User: The target is glutathione transferase from Panheteroptera.

Target sequence: MAEMKDIKLTYFNIMGLGETLRFMLSYMGKEFEDFRIATFQEWITKHKKNMPFGKLPLLEIDGKPYHQTMALCRWLAKKCDLAGDNDDEALEIDMMMDSFSDFRSMVWSYFYNSDKENKQRIRPRIIEEITPFYLKKFDEKIKEEGYLANRKLSWVDIYFVAVLGYFSFMIESDICSTYENIRDLRDRVHAIPNIKKWVERRPETHW

Starting binder sequence: SSEEKIKETVKEIADELEELNSPGSDDSAFAGVTEEDVLETVKELAENKGISVEEALEKVLQYVKSAEIFIQ

The predicted pose of the binder on its target:
């Protein structure tokens, strides 16, 4: 607490990627300002120009700006024993996170596709082929090891669970309805006392 | 006309934002953004950057089409 003061997270009024940092900060027992930009106009005209690469989320600690959810979650994880016990374990976490990042990029290419014809054309491959391929791999990993890496909780589990609602929204299917081991991991992460408190008090959003 | 093209592009931006918010969702990040909201945003951006409305309009269109609004 003393080493991290005046914590402010800036994001949209959604879970999205911002929820990864909200989960990590909550896990660590850190109080933070959860600042949610209210309107499109405010984003475009006031806030976007002040972001390092014009994107969100932004994490400010003592007024110093930080960005990139994967980098930040890994960095925070080192402060609370969620980053693996050695270099080999950190590699296992990064391999799983990078594999999830690959999956995320493919889902994003569909969901944020502004070309209506192309979006409809690629939808069957993204939703019916790519999505179950990756989700089965993650579900099987959790079934075998209890977690995504190293048979114990790490930041990739928290990151993955934090974005389950966002991903379910993007793929138009409830991931936890289909994949029982992913559901079990979500339930276990949500049962962590400080995360449980956050989930109970956070604003309700669809994704 | 220049004015007519502005109106058409404003509509395109509003339509793209509606699609990004997904059908049936009222609680999206920017649900209910109207053509008037888009135009006002574009005019403010133009003033802030010291560029024409047409240039600001193109910037906003590209942000929305590239999904640069949300991704990081």
């Amino acid at each position: 607490m003393a080493e991290m003061k005046d914590i402010k997270l800036t994001y949209f009024n959604i879970m999205g990627l911002g929820e990864t940092l909200r989960f990590m900060l909550s896990y660590m027992g850190k109080e933070f300002e959860d600042f949610r930009i209210a309107t499109f106009q405010e984003w475009i005209t006031k806030h976007k120009k002040n972001m390092p690469f014009g994107k969100l989320p932004l994490l400010e600690i003592d007024g110093k700006p930080y960005h990139q959810t994967m980098a930040l979650c890994r960095w925070l994880a080192k402060k609370c024993d969620l980053a693996g016990d050695n270099d080999d374990e950190a590699l296992e976490i990064d391999m799983m996170m990078d594999s999830f990042s690959d999956f995320r990029s493919m889902v994003w290419s569909y969901f944020y596709n502004s070309d209506k014809e192309n979006k409809q054309r690629i939808r069957p491959r993204i939703i019916e082929e790519i999505t179950p391929f990756y989700l089965k791999k993650f579900d099987e990993k959790i079934k075998e090891e209890g977690y995504l890496a190293n048979r114990k909780l790490s930041w990739v589990d928290i990151y993955f669970v934090a974005v389950l609602g966002y991903f379910s929204f993007m793929i138009e299917s409830d991931i936890c309805s289909t994949y029982e081991n992913i559901r079990d991991l979500r339930d276990r992460v949500h049962a962590i006392p400080n995360i449980k408190k956050w989930v109970e008090r956070r604003p309700e959003t669809h994704w | 006309s220049s004015e007519e093209k502005i109106k058409e592009t404003v509509k395109e931006i509003a339509d793209e934002l509606e699609e990004l918010n997904s059908p049936g969702s009222d609680d999206s990040a920017f649900a209910g953004v109207t053509e008037e909201d888009v135009l006002e945003t574009v005019k403010e951006l133009a003033e802030n950057k010291g560029i024409s409305v047409e240039e600001a309009l193109e910037k906003v269109l590209q942000y929305v089409k590239s999904a640069e609004i949300f991704i990081q």

All structures and outcomes here are computed predictions, untested by experiment.

Is the effect of the binder mutation E68->D on affinity positive, negative, or null?

Model: Null, as predicted, so the starting design remains the parent, the best design so far. Loop residue E68 only grazes target K48, G54 and K55. The shorter D68 keeps the charge and forms a backbone hydrogen bond to target K48, without evident benefit.

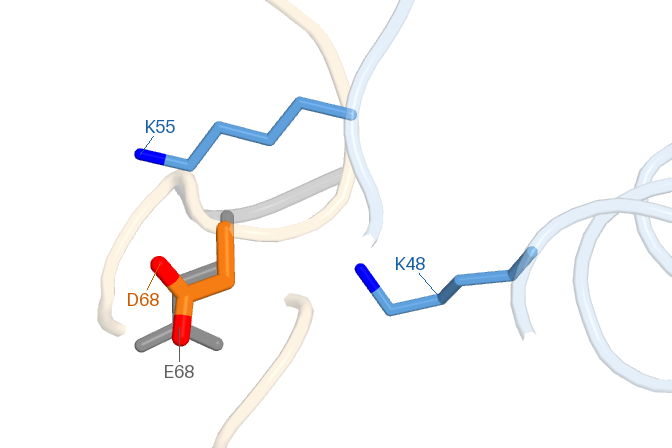
E68->D near target K48 and K55, with the old side chain gray, the new one orange and target residues blue. These views use one predicted model apiece and draw its polar contacts as dashes; the text counts only contacts that most of the models share.

User: With D27->N and F70->W, does the binder hold onto the target any differently?

Model: Yes, it is predicted to hold on better, and this candidate becomes the parent. Loop position 27 shifts from target H206 to E204 and T205. In the binder's tail, W70 keeps target F12, trades Y112 for W43 and forms a backbone hydrogen bond with L56. Binder I71 also gains target Y11 and L17. The larger ring may seat the tail better, though this pair cannot separate the two mutations.

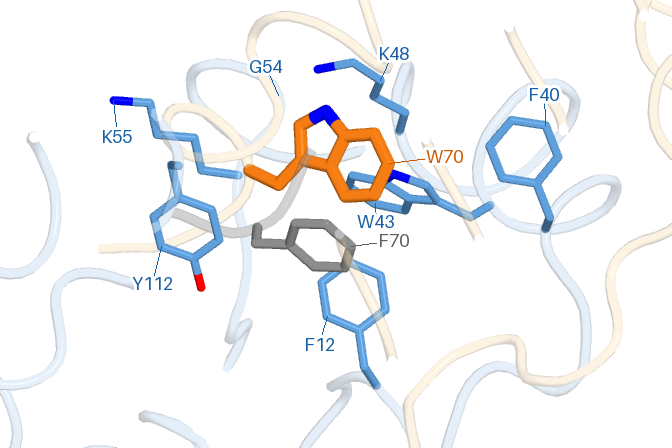
F70->W among target F12, F40, W43 and Y112.

User: Do V64->G and K65->R sacrifice binding strength?

Model: Yes, predicted strength is sacrificed, and both are dropped. In the parent's third helix, V64 rests on target F40, while K65 contacts target S114 and hydrogen-bonds to it through the backbone. The candidate cannot be placed reliably, so its contacts are unknown. Glycine may remove packing and loosen the helix.

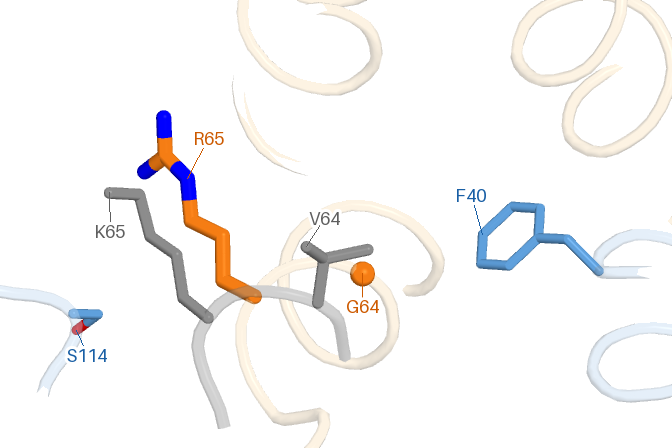
V64->G and K65->R with target F40 and S114.

User: Does the L17->F candidate bind more tightly than the parent does?

Model: No, about as tightly in the prediction, so the parent stays. Either side chain in the first helix meets target F40. Binder W70 gains that residue too, and binder N48 bonds to the backbone of target T45, but neither brings a clear advantage.

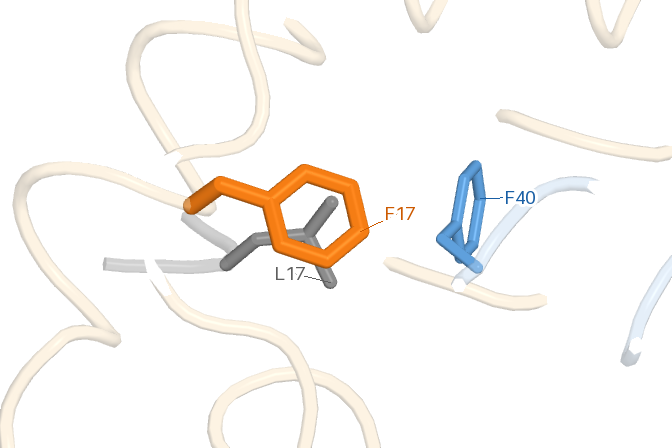
Binder L17->F beside target F40.

User: Is the effect of E16->S with I69->D positive, negative, or null?

Model: Positive for predicted affinity, and both are carried forward. Position 16 in the first helix has no lasting target contact before or after. In the tail, I69 merely brushes target G54 and K55, whereas D69 makes a salt bridge and a backbone hydrogen bond to K55. That charge pairing is a plausible cause, although it is not tested alone.

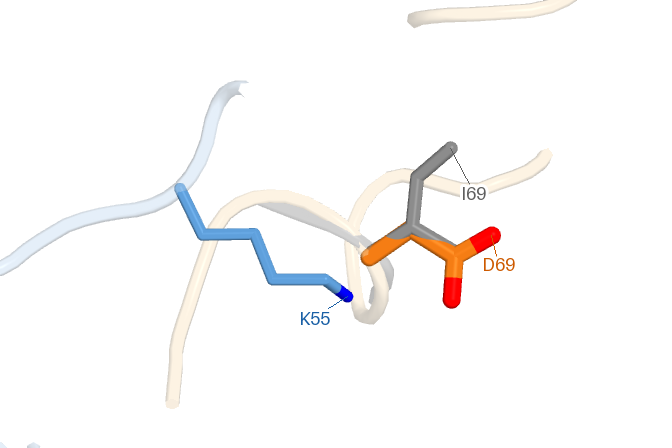
I69->D beside target K55.

User: If we swap in A29->F, does the binder's hold change?

Model: Yes, the modelled hold improves, making this the parent. Loop residue A29 only skims target N13 and I37 through F40. F29 settles against target F12, and binder N27 gains a hydrogen bond to the backbone of target E204. Covering a nonpolar ring probably helps anchor the loop.

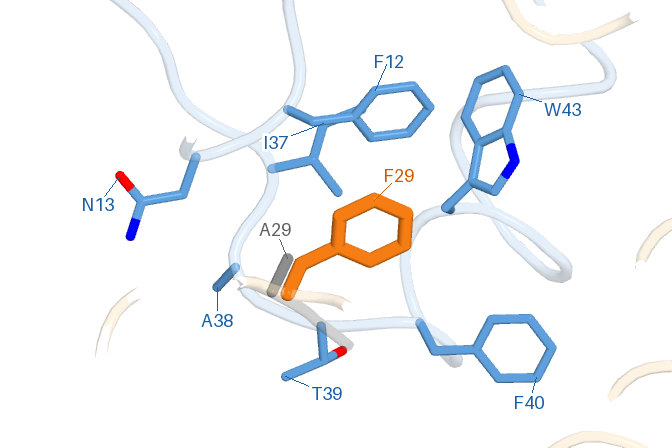
A29->F with target F12, N13, F40 and W43.

User: Do N48->I and E68->R cost binding strength?

Model: No, predicted strength is preserved, but neither is adopted. In the second helix, I48 replaces a hydrogen bond to the backbone of target T45 with packing. R68 lies against target W108 and Y112 just as E68 does, suggesting that charge matters little there.

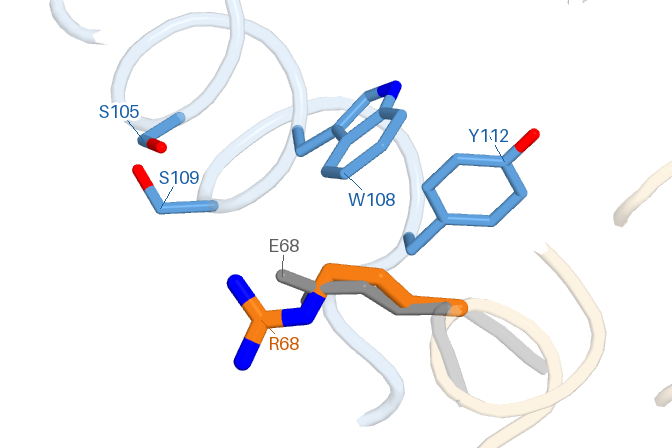
E68->R near target W108 and Y112.

User: Does the candidate with T41->W and Y63->D bind more tightly than the parent?

Model: No, it is predicted to bind far less tightly and is discarded. In the second helix, T41 fits against target F40, Q41 and I44. W41 hydrogen-bonds to target Q41 but loses I44, and binder V33 leaves target F40. In the third helix, D63 still meets target I44 and K48. Crowding at 41 or replacing a ring with a charge at 63 could be responsible.

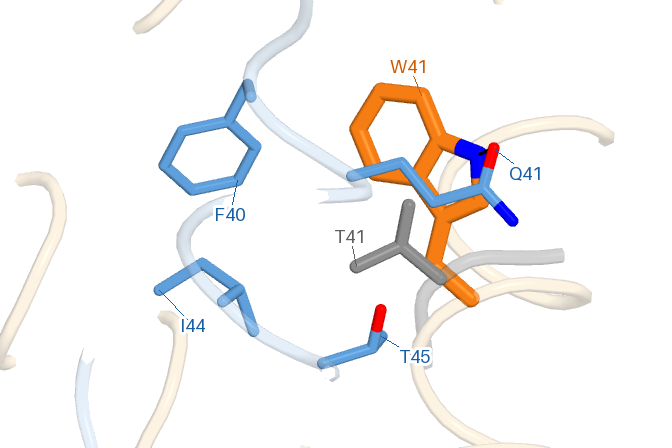
T41->W against target F40, Q41, I44 and T45.

User: Is the effect of F29->S with Q72->N positive, negative, or null?

Model: Negative for computed affinity, so the parent stands. S29 keeps target F12 and adds hydrogen bonds to the backbone of target N13, I37 and F40. At the tail's end, N72 retains the backbone bonds but loses Q72's hydrogen bonds to target H67 and Q68. The shorter amide may not reach, though losing the ring at 29 could also matter.

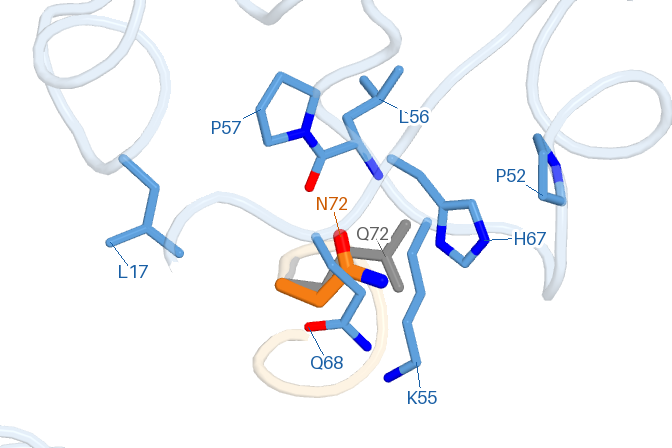
Q72->N among target K55, L56, H67 and Q68.

User: If we swap in W70->F, does the binder hold on any differently?

Model: Yes, it is predicted to lose much of its hold, so W70 stays. F70 keeps target F12 but moves from F40 and W43 to I14, Y112 and W207. Its backbone bond with target L56 disappears, as does binder D69's to target K55. This single reversal suggests that tryptophan positions the surrounding tail.

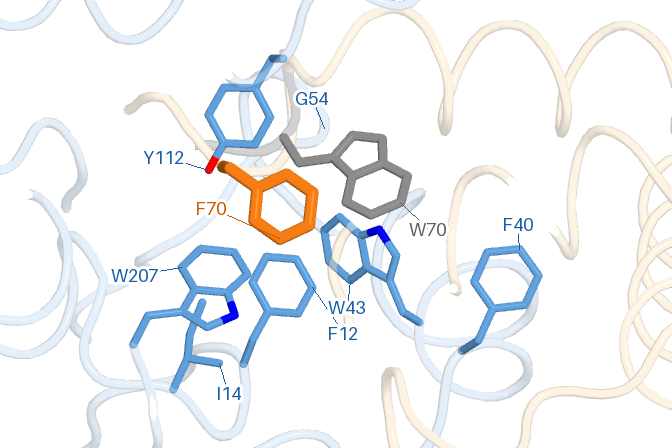
W70->F among target F12, F40, W43, Y112 and W207.

User: Do F29->A and Q72->V sacrifice binding strength?

Model: Yes, modelled strength falls, and neither is kept. A29 touches target I14 instead of F12. V72 preserves the backbone bonds, but its nonpolar side chain cannot hydrogen-bond to target H67 and Q68. Binder D69 also loses its salt bridge with target K55. Either mutation could contribute.

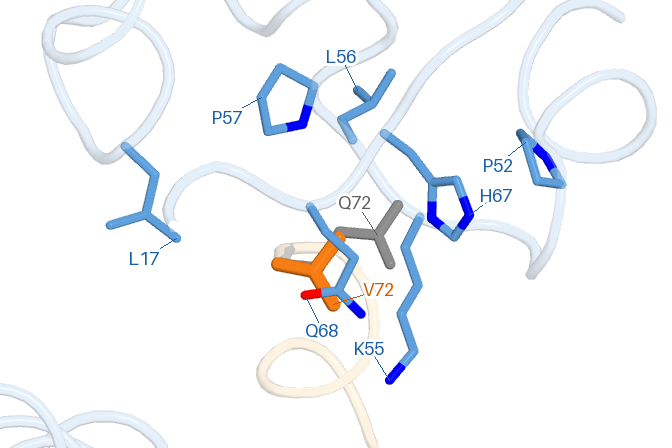
Q72->V near target K55, L56, H67 and Q68.

User: Does the candidate with F29->Y and A67->E bind more tightly than the parent?

Model: No, less tightly by prediction, so it is set aside. Y29 keeps target F12, adds I14 and W207, and hydrogen-bonds to Y112. However, E67 in the tail scarcely reaches target Y112, where A67 packs, and binder L20 loses that residue. A charge may suit this aromatic surface poorly, or the tyrosine may displace its loop.

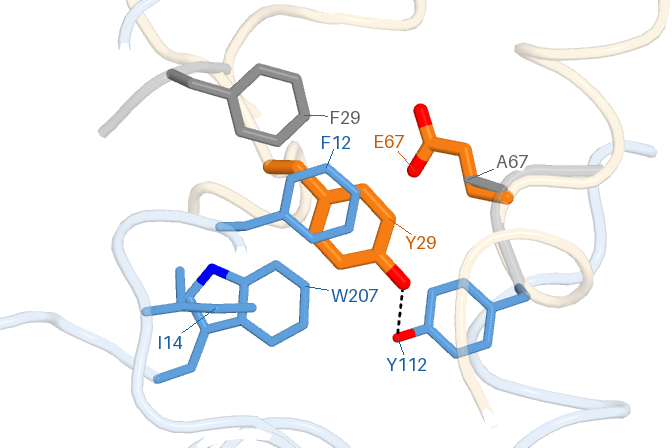
F29->Y and A67->E, with the old binder overlaid on the new pose, near target F12, I14, Y112 and W207.

User: Is the effect of T41->V on affinity positive, negative, or null?

Model: Negative in the prediction, so T41 is retained. Both residues meet target F40, Q41 and I44, so the contacts do not explain the loss. Valine is similar in shape, which hints that threonine's hydroxyl matters.

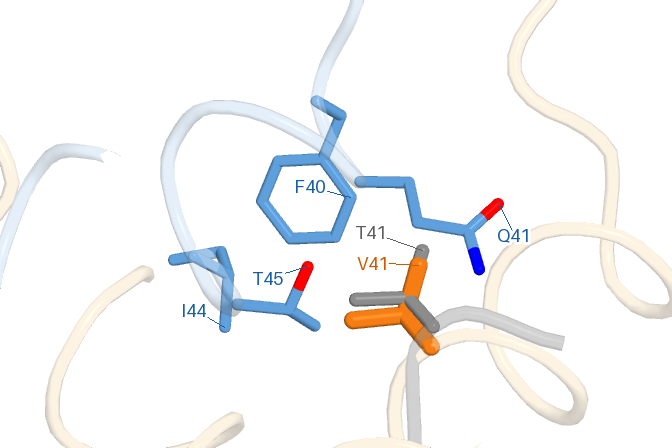
T41->V against target F40, Q41, I44 and T45.

User: With A67->Q, does the binder hold on any differently?

Model: Not really; the expected hold is about the same, and the parent stays. Q67 gives up alanine's contact with target Y112, while binder N27 shifts from target E204 to F169 and W207. These changes may offset each other.

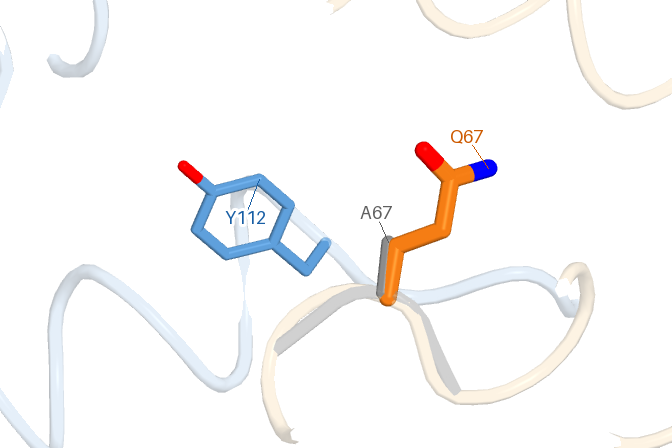
A67->Q near target Y112.

User: Does D37->E sacrifice binding strength?

Model: No, computed strength is preserved, with no change of parent. D37 in the second helix has no stable target partner, and the longer E37 only brushes target T39, F40 and Q41, apparently too lightly to matter.

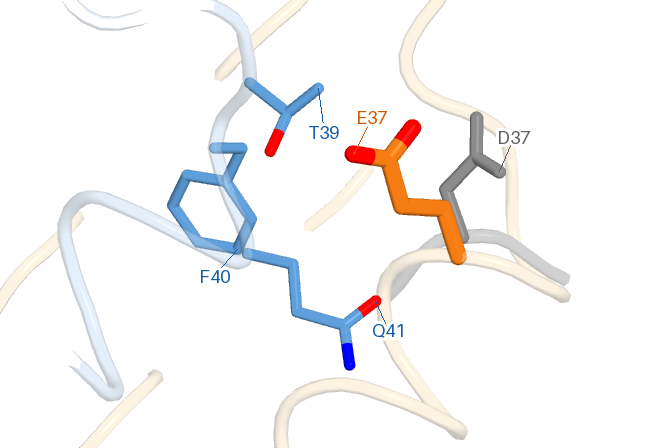
D37->E near target T39, F40 and Q41.

User: Does the candidate with L17->I and A67->F bind more tightly than the parent?

Model: No, about as tightly as modelled, so neither is adopted. I17 still meets target F40, and F67 still meets target Y112. Binder D69 loses its bonds to target K55, suggesting that this pairing is dispensable or compensated here.

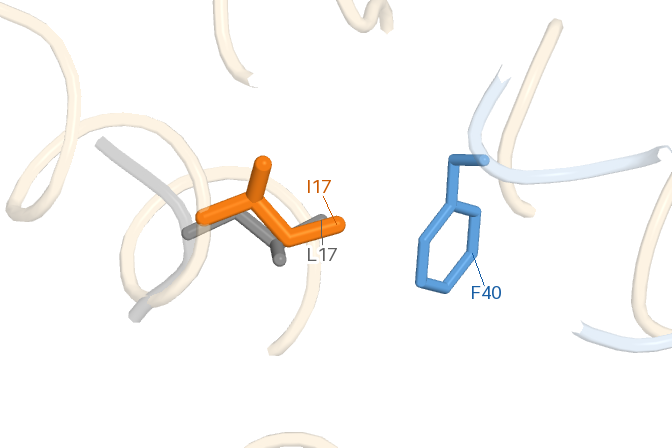
Binder L17->I beside target F40.

User: Is the effect of E19->W with Q72->M positive, negative, or null?

Model: Strongly negative for predicted affinity, and both are rejected. In the first helix, W19 exchanges a salt bridge with target K116 for packing against F111 and Y112, while binder L20 loses target Y112. M72 stays beside target K55 and Q68 but loses all of glutamine's hydrogen bonds, including the backbone ones. A loosened tail could explain the drop, though W19 may share the blame.

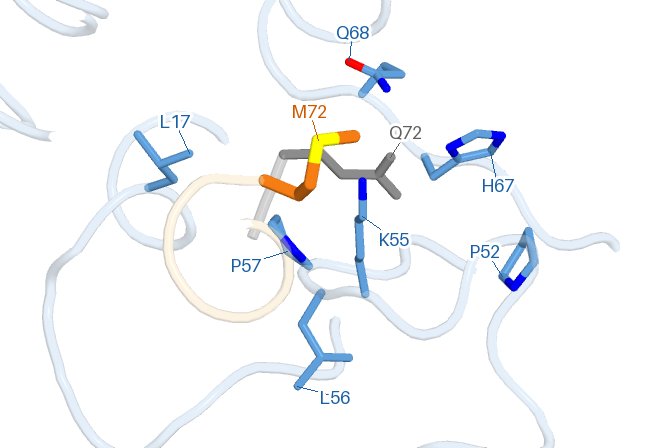
Q72->M among target K55, L56, H67 and Q68.

User: If we swap in F29->P, does the binder hold on any differently?

Model: Yes, it is predicted to hold on better, and it becomes the parent. P29 keeps target F12 and adds W207. Binder P23 gains target F169, and binder E19 moves its salt bridge from target K116 to K119. Proline may restrain the loop in a useful shape while still offering a nonpolar surface.

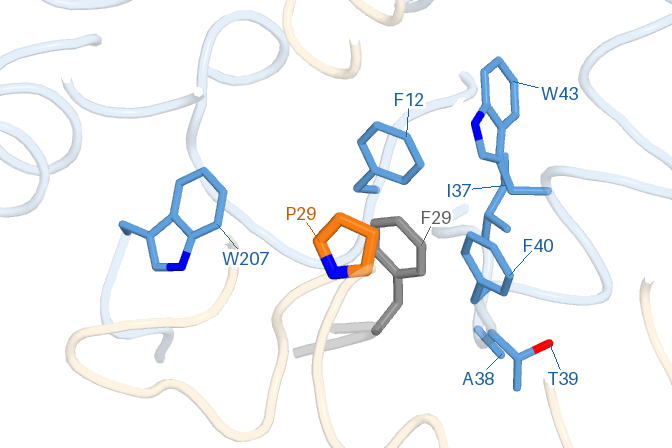
F29->P with target F12, F40, W43 and W207.

User: Which design is best overall?

Model: The one carrying E16->S, D27->N, A29->P, I69->D and F70->W, which is predicted to bind far better than the start.

Its sequence: SSEEKIKETVKEIADSLEELNSPGSDNSPFAGVTEEDVLETVKELAENKGISVEEALEKVLQYVKSAEDWIQ

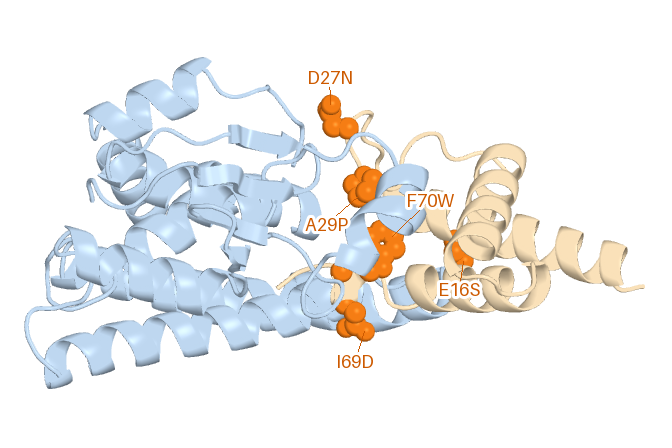
The whole final complex, with the target pale blue, the binder pale orange and side chains that differ from the start as orange spheres.

User: What does this target want from a binder?

Model: The predictions favor a well-seated tail. Tryptophan at binder 70 has the clearest support, lying against target F12, F40 and W43. Beside it, nonpolar I71 meets target Y11, L17, W108 and Y112. Glutamine at binder 72 hydrogen-bonds to target H67 and Q68, and aspartate at binder 69 pairs with target K55, though evidence for both comes from paired mutations.

At binder 29, by target F12, proline is favored over phenylalanine, and phenylalanine over alanine. Target F40 is surrounded by nonpolar binder L17, V33, V60 and V64, along with T41, where threonine does better than valine. Binder positions 17, 37 and 68 tolerate the substitutions tried.

The predictions argue against phenylalanine at binder 70 and valine at 41. With less certainty about the individual cause, they also disfavor replacing Q72, tryptophan at 19 or 41, glycine at 64, and acidic residues at 63 or 67.